The target is an archaeal SWIM-type domain-containing protein, or possibly one domain of it. The site combines several strands, their neighboring loops and a helical stretch near the C-terminus, mixing charged side chains with hydrophobic patches. The binder is a 126-residue nanobody.

Target sequence: MNKDPDRIESLVSEKRVKLHVFEPSQRKIWTVVGKGEEHWVDPSGLYCSCPAFYFGKLNGKDTCYHLDSVKLAQTENKVEKIIFSDDEFSDFLSGLLSDL

Starting nanobody: QVQLVESGGGLVQPGGSLRLSCAASGFTSGGKSIKLMGWFRQAPGQGLEAVAAIRWSGTPMYYADSVKGRFTISRDNSKNTLYLQMNSLRAEDTAVYYCAASVVHAGYSPSDYDYWGQGTLVTVSS

Structure prediction before any mutation:
Amino acid sequence: MNKDPDRIESLVSEKRVKLHVFEPSQRKIWTVVGKGEEHWVDPSGLYCSCPAFYFGKLNGKDTCYHLDSVKLAQTENKVEKIIFSDDEFSDFLSGLLSDL
Amino acid sequence: QVQLVESGGGLVQPGGSLRLSCAASGFTSGGKSIKLMGWFRQAPGQGLEAVAAIRWSGTPMYYADSVKGRFTISRDNSKNTLYLQMNSLRAEDTAVYYCAASVVHAGYSPSDYDYWGQGTLVTVSS
């Protein structure tokens, strides 16, 4: 059995795909949340901060299961949207990048 | 080792107030920091319900509709302590209340939270 569809479905059903929206600018940051970790994903730019994306890209692969999970969550309307003020953007971004 | 310890639960009459506390300790230097803390509750025979959450910056993130206007989440940065002020308590607020913390930018789902306390019982009864 292919394990990636099961992992993707599990991430999506558990609401692990997050869309962070900063107001009033409407800046958006997508993340996928795991156990004690999170990954920055850009579905429009075909990017994920995870090692599987990086090493897959070196071998000609353009995706990872986090990126695939974002795409599925959008299709099934299972994205968890979280609202921030723009004043929080710098602190949010610093927290996200310090874990990379 | 991260530890979360709740206190402040007990028996209270309807319309009364309680203040829950959650002391956080044991965070390792150079590791990940708490980004979010929250309160969840579980009534007998029910699943976990998210009650309120607060960003480590001190900005409340959300309140459950059932508690808006009655409960206030806050934290004391100097003491690494999370609070839940519960006013105008009702019988349906009876539950075990859990403190939870995440080292990622979590949302509303219990599965997003990595660290949990043992819970403190709140009983609202005449």
């Amino acid at each position: 059995m292919n394990k990636d569809p099961d992992r993707i479905e599990s991430l999506v059903s558990e609401k692990r795909v997050k869309l962070h929206v900063f107001e009033p600018s409407q800046r958006k940051i997508w993340t996928v949340v795991g156990k004690g970790e999170e990954h920055w994903v850009d579905p429009s730019g075909l990017y994920c901060s995870c090692p599987a994306f990086y090493f897959g890209k070196l071998n000609g692969k353009d995706t990872c299961y986090h990126l695939d999970s974002v795409k599925l969550a959008q299709t099934e309307n299972k994205v968890e949207k979280i609202i921030f003020s723009d004043d929080e953007f710098s602190d949010f971004l610093s927290g996200l990048l310090s874990d990379l | 080792q991260v530890q979360l310890v709740e206190s402040g639960g007990g028996l209270v009459q309807p319309g009364g107030s309680l203040r829950l506390s959650c002391a956080a300790s044991g965070f390792t230097s150079g590791g990940k920091s708490i980004k979010l803390m929250g309160w969840f509750r579980q009534a007998p025979g029910q699943g976990l319900e998210a009650v309120a959450a607060i960003r480590w910056s001190g900005t409340p993130m959300y309140y459950a509709d059932s508690v808006k206007g009655r409960f206030t989440i806050s934290r004391d940065n100097s003491k690494n302590t999370l609070y839940l002020q519960m006013n105008s308590l009702r019988a349906e607020d009876t539950a075990v209340y859990y403190c939870a913390a995440s080292v990622v930018h979590a949302g509303y789902s219990p599965s997003d939270y990595d660290y949990w306390g043992q819970g403190t019982l709140v009983t609202v009864s005449s």

Every structure and binding effect here is computed, not measured. Residues are numbered sequentially along each chain, without an antibody numbering scheme.

At the start, the nanobody's three binding loops each form a salt bridge: K35 in CDR1 with target D99, R55 in CDR2 with target E88, and D112 in CDR3 with target K18. Each candidate is built from and compared with the baseline, the best design so far.

The first candidate pairs V104→Y with D112→L, and the prediction is strongly unfavorable. Binder V104 originally rests against target V33 and G36 through E38. Tyrosine may be too bulky there, and leucine cannot keep the salt bridge to target K18. With no reliable pose for the mutant, both explanations are inferences.

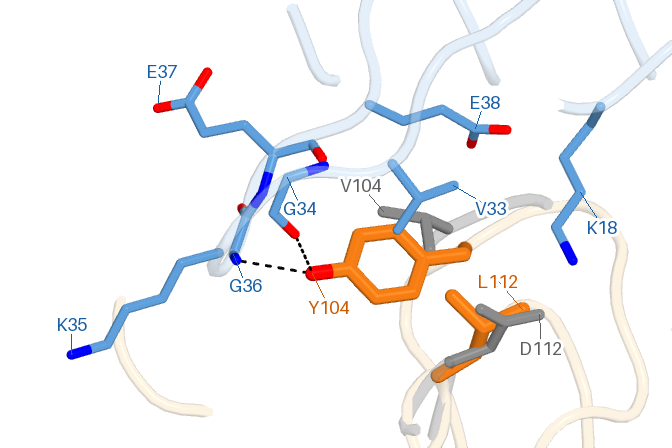
V104→Y and D112→L near target K18, V33 and E38, with old side chains in gray, new ones in orange and target residues in blue. The close-ups each come from a single predicted structure, whose polar contacts are dashed; some don't hold up in repeat predictions, and the text doesn't count them.

Applied to this binder, S57→D, T59→Q, S109→N and S111→T are predicted to be detrimental. Binder N109 gains a hydrogen bond to the backbone of target E14, but position 111 loses its backbone bond to target R16, and binder R55 loses its bond to target I83. The new aspartate also sits near target D91, where like charges may repel.

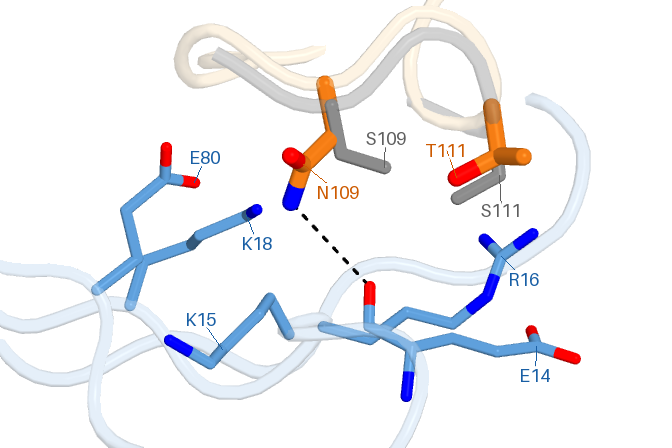
S109→N and S111→T beside target E14, R16 and E80.

I'd call G30→S, H105→F and S109→R a predicted loser. Phenylalanine keeps histidine's packing against target F92, G95 and L96, but cannot make its side-chain hydrogen bond to target E38. Binder R109 forms a salt bridge with target E80 while approaching the positive K15 and K18, and binder Y108 lets go of E80. Position 30 makes no steady contact either way.

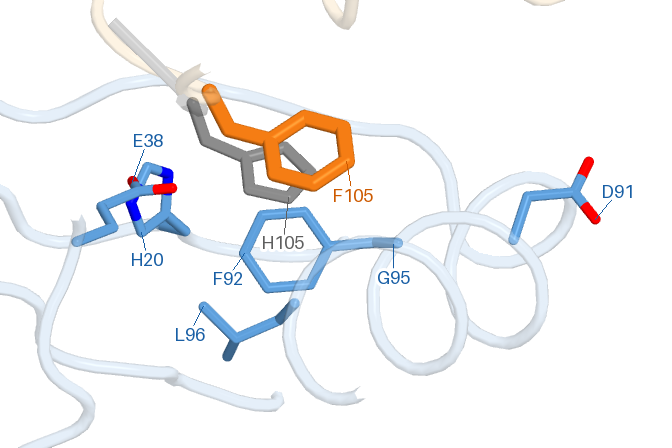
H105→F among target E38, F92, G95 and L96.

Assuming the binder acquires S33→K, R55→F and D112→Y, the complex is expected to be less stable. The new rings find partners, F55 at target F84, E88 and F92, and Y112 at target R16, V33 and G34, while binder K33 only grazes target D99. However, two salt bridges disappear, binder V104 leaves target V33, and binder Y108 leaves target E80. These losses may outweigh the new packing.

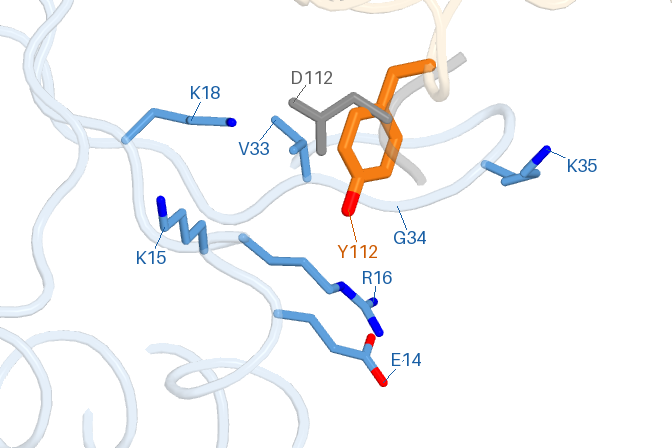
D112→Y beside target R16, K18, V33 and G34.

For V104→P, H105→F, G107→S and Y108→A, the forecast is strongly unfavorable, and no dependable binding arrangement emerges. This stretch of CDR3 normally makes backbone hydrogen bonds to target E38 and E80. Adding a proline and removing a glycine could distort the loop that presents them.

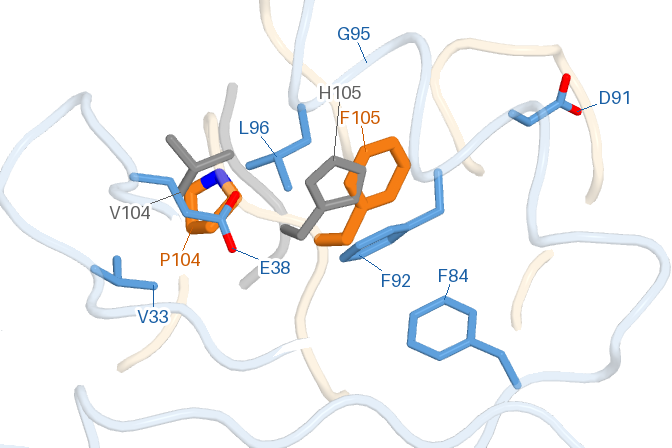
H105→F and V104→P near target V33, E38 and F92.

Applied together, K35→I and S109→L are predicted to weaken binding. Binder K35 lies against target G95 and pairs with D99, and isoleucine does neither. Binder L109 picks up target K15 and binder D112 gains a salt bridge to target R16, apparently too little compensation.

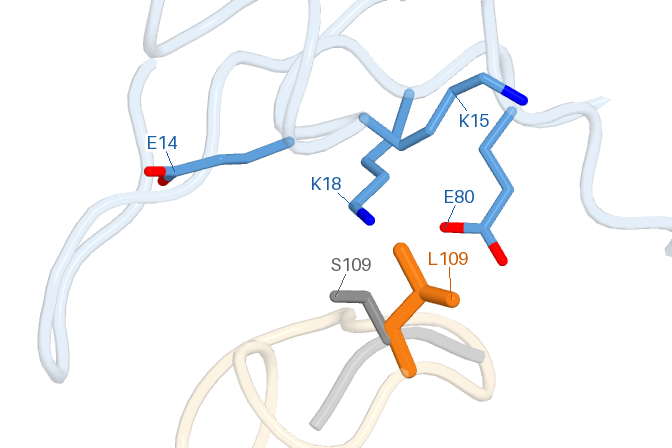
S109→L near target E14, K15 and E80.

I'd call S57→D, G107→L and Y108→D a heavy loser in the prediction, which cannot place the nanobody with confidence. Binder S57 and Y108 start beside target E88 and E80, respectively, so both aspartates would face acids. Leucine may also crowd the space near target K18 and I82 that glycine only brushes.

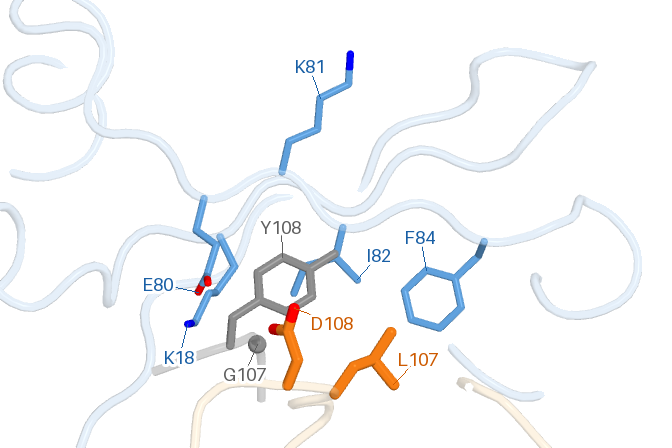
Y108→D and G107→L near target K18, E80 and I82.

If the binder takes on R55→Y, Y108→H, D112→I and D114→M, the modelled complex is far less stable. The mutations remove the charges that pair with target E88 and K18, plus the aspartate that bonds to the backbone of target G36. The resulting pose is too uncertain to show what replaces them.

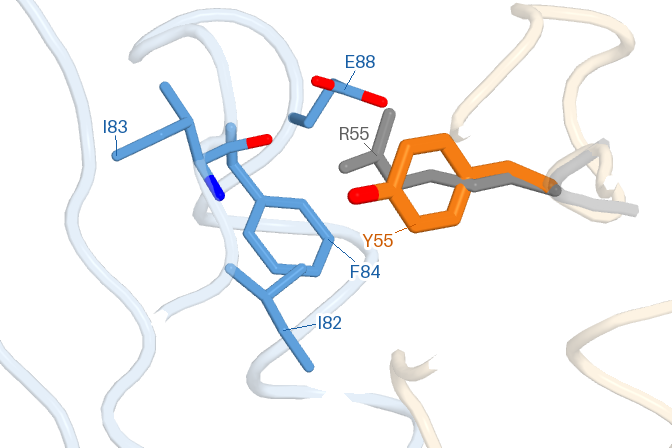
R55→Y, laid onto the baseline's pose, beside target I83, F84 and E88.

With R55→F, T59→V and V104→T, the prediction is favorable. Phenylalanine trades arginine's salt bridge and hydrogen bond for packing across target F84, E88, D91 and F92, and binder V59 settles against E88. Nearby, binder W56 gains target D91 and binder M61 shifts from target I82 to F84. Threonine, similar in shape to valine, keeps most contacts at 104. A more hydrophobic CDR2 plausibly suits the target's two phenylalanines, though R55→F also appeared in a losing set. All three mutations enter the baseline.

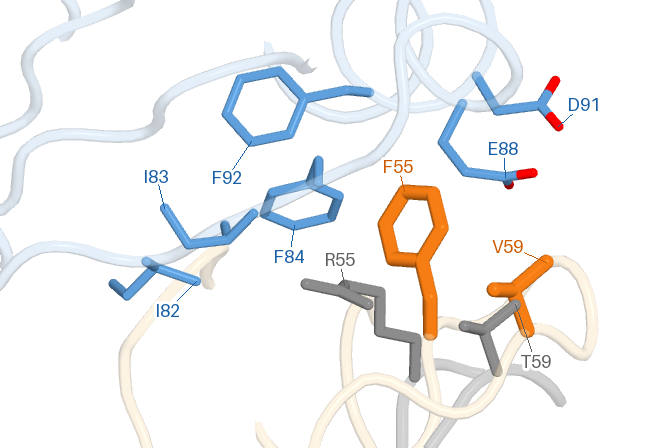
R55→F and T59→V beside target F84, E88, D91 and F92.

Applied to this new baseline, S57→Y and M61→V are predicted to be detrimental. Binder S57 now hydrogen bonds to target E88, and tyrosine exchanges that for contact with D91. The shorter valine no longer reaches target F84, and binder F55 loses target E88, D91 and F92, suggesting that these CDR2 residues fit as a unit.

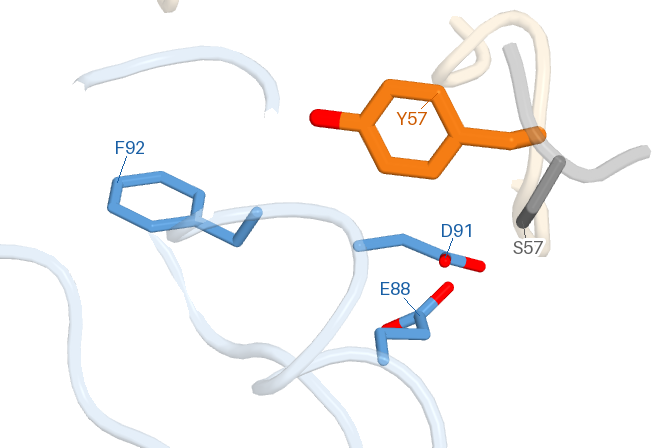
S57→Y near target E88, D91 and F92.

I'd call K32→S with S57→D a predicted loser by a wide margin, with no trustworthy pose. Binder K32 bonds to the backbone of target G36 and leans on D99, a span serine probably cannot cover. Aspartate at 57 would turn a hydrogen-bond donor to target E88 into a repelling charge.

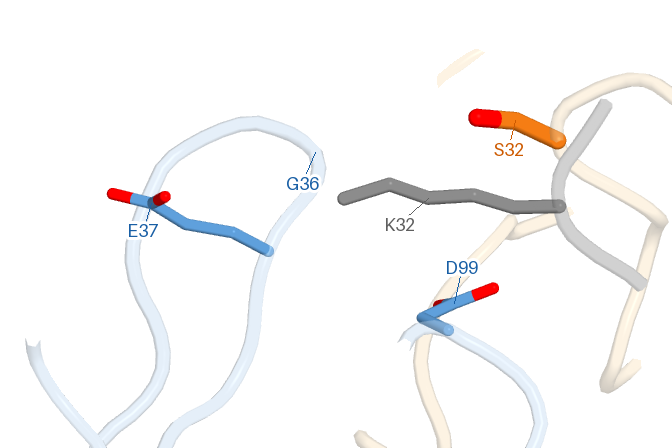
K32→S near target G36, E37 and D99.

Assuming the binder acquires F55→R and W56→S, the complex is expected to be less stable. Arginine recovers its bonds to target I83 and E88 but gives up D91 and F92, and serine loses tryptophan's contact with D91. Aromatic coverage of this helix seems worth more here than the restored salt bridge.

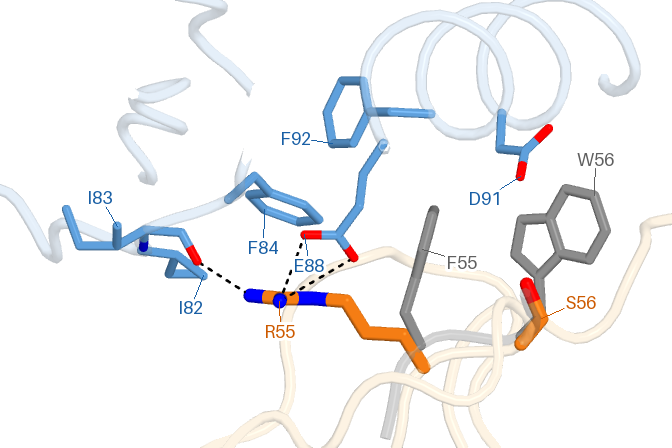
F55→R and W56→S beside target F84, E88, D91 and F92.

For G30→S, L36→Y, S109→R and D112→Y, the computed verdict is favorable. Binder D112 pairs with target K18 but sits close to the acidic E80. Tyrosine removes that repulsion, lies against target R16 and K18, and hydrogen bonds to K18 and the backbones of E14 and K15. Binder R109 supplies a salt bridge to target E80, Y36 skims target I82 and F84, and S30 stays off the interface. S109→R and D112→Y previously appeared in separate losing sets, so they may need each other or the updated surroundings. All four mutations carry forward.

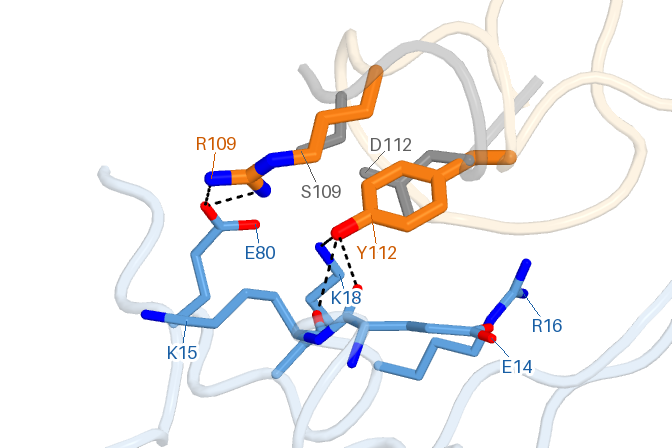
D112→Y and S109→R among target E14, K15, R16, K18 and E80.

Applied to this binder, S33→P, Y36→L, F55→T and S111→G are predicted to be severely detrimental. Threonine hydrogen bonds to target E88 but lacks phenylalanine's reach to D91 and F92. Glycine loses the backbone bond to target R16, perhaps through added flexibility. Binder L36 does touch target F84, but binder K32, next to the new proline, slips off target D99.

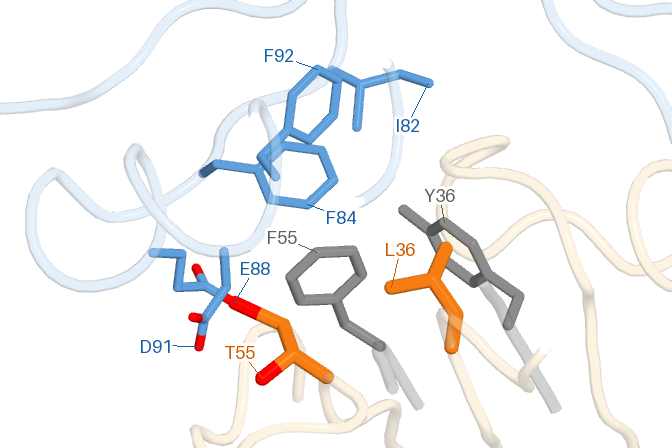
F55→T and Y36→L near target I82, F84, E88 and F92.

I'd call Y36→M, V103→T and Y112→I a big predicted loser, leaving the binding geometry unresolved. Isoleucine cannot reproduce tyrosine's hydrogen bonds to target E14, K15 and K18. That is a likely cost, although the mutations at binder V103, which touches target G36, and at Y36 may contribute.

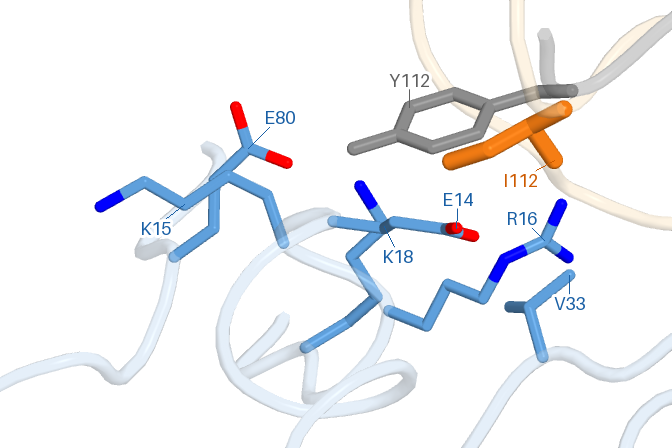
Y112→I near target E14, K15, R16 and K18.

If the binder takes on S33→K and Y108→F, the modelled complex is more stable. Where serine only grazes target S98 and D99, lysine rests against G95, and its charge may suit this acidic helix. Binder Y108 has no steady contact by now, and phenylalanine just brushes target I82. Binder D114 loses its bond to target G36, so the contacts only partly explain the gain. Both mutations join the baseline.

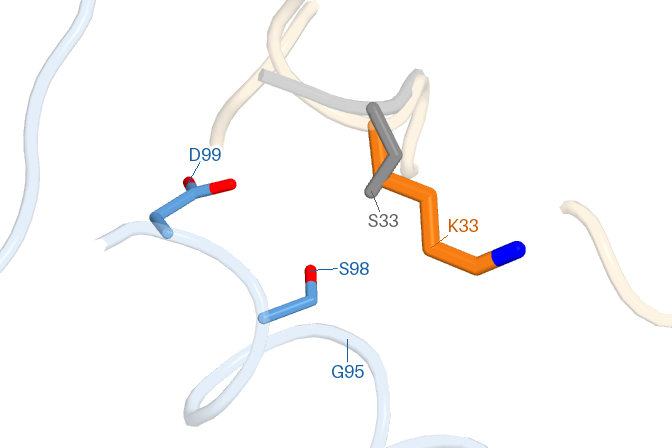
S33→K beside target G95, S98 and D99.

With M61→T, H105→Q, F108→Y and Y112→N, the prediction is strongly unfavorable, and no convincing complex forms. Three well-placed side chains change at once: binder M61 on target F84, H105 between target E38 and the helix, and Y112 on target R16 and K18. Their polar replacements probably cannot fill the same spaces.

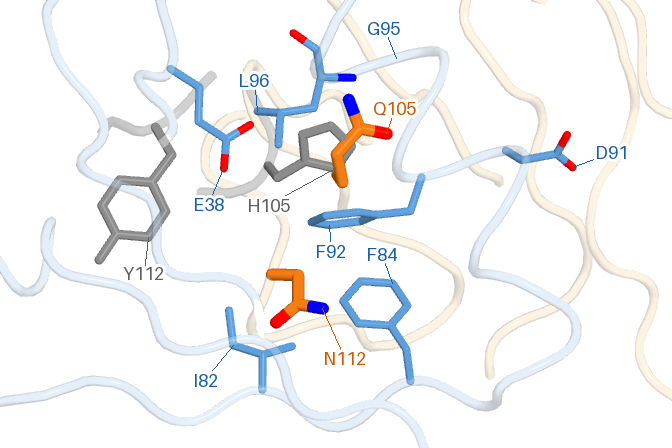
H105→Q and Y112→N, shown with target E38, F84, F92 and L96.

The best design is therefore the candidate that added S33→K and Y108→F, and it is predicted to bind far better than the start. It also carries G30→S, L36→Y, R55→F, T59→V, V104→T, S109→R and D112→Y.

Final nanobody: QVQLVESGGGLVQPGGSLRLSCAASGFTSSGKKIKYMGWFRQAPGQGLEAVAAIFWSGVPMYYADSVKGRFTISRDNSKNTLYLQMNSLRAEDTAVYYCAASVTHAGFRPSYYDYWGQGTLVTVSS

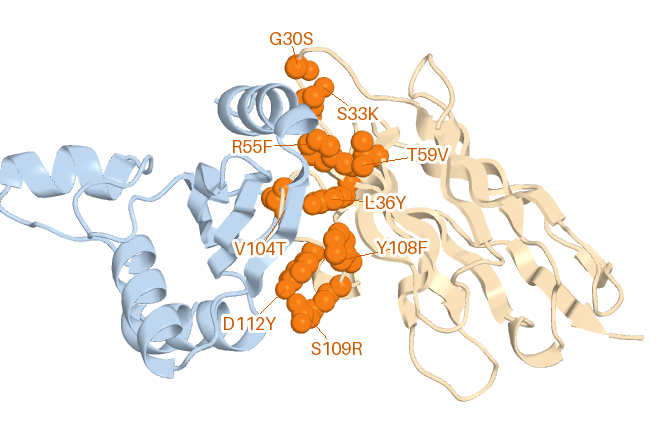
The final complex, with the target in pale blue, the binder in pale orange and side chains that differ from the start as orange spheres.

So what does this target want? No mutation was tested alone, and context matters: S33→K, R55→F and D112→Y lose as a trio, yet all appear in the final design. With that caution, the predictions favor lysines at binder positions 32, 33 and 35, facing target G95 and D99. In CDR2, they favor aromatics at 55 and 56, valine at 59 and methionine at 61 to cover the target surface from F84 to F92, plus a small hydrogen-bond donor at 57 for target E88.

In CDR3, they favor a compact branched residue at 104 and histidine at 105, which bonds to target E38 while resting on the helix. They also favor arginine at 109 for target E80, serine at 111 beside target R16, and tyrosine at 112 to combine packing and hydrogen bonding around target K18.

The predictions argue against acids facing target E80 or E88, prolines at binder 33 or 104, and giving up the lysines at 32 and 35, the histidine at 105 or the established rings at 55, 56 and 112.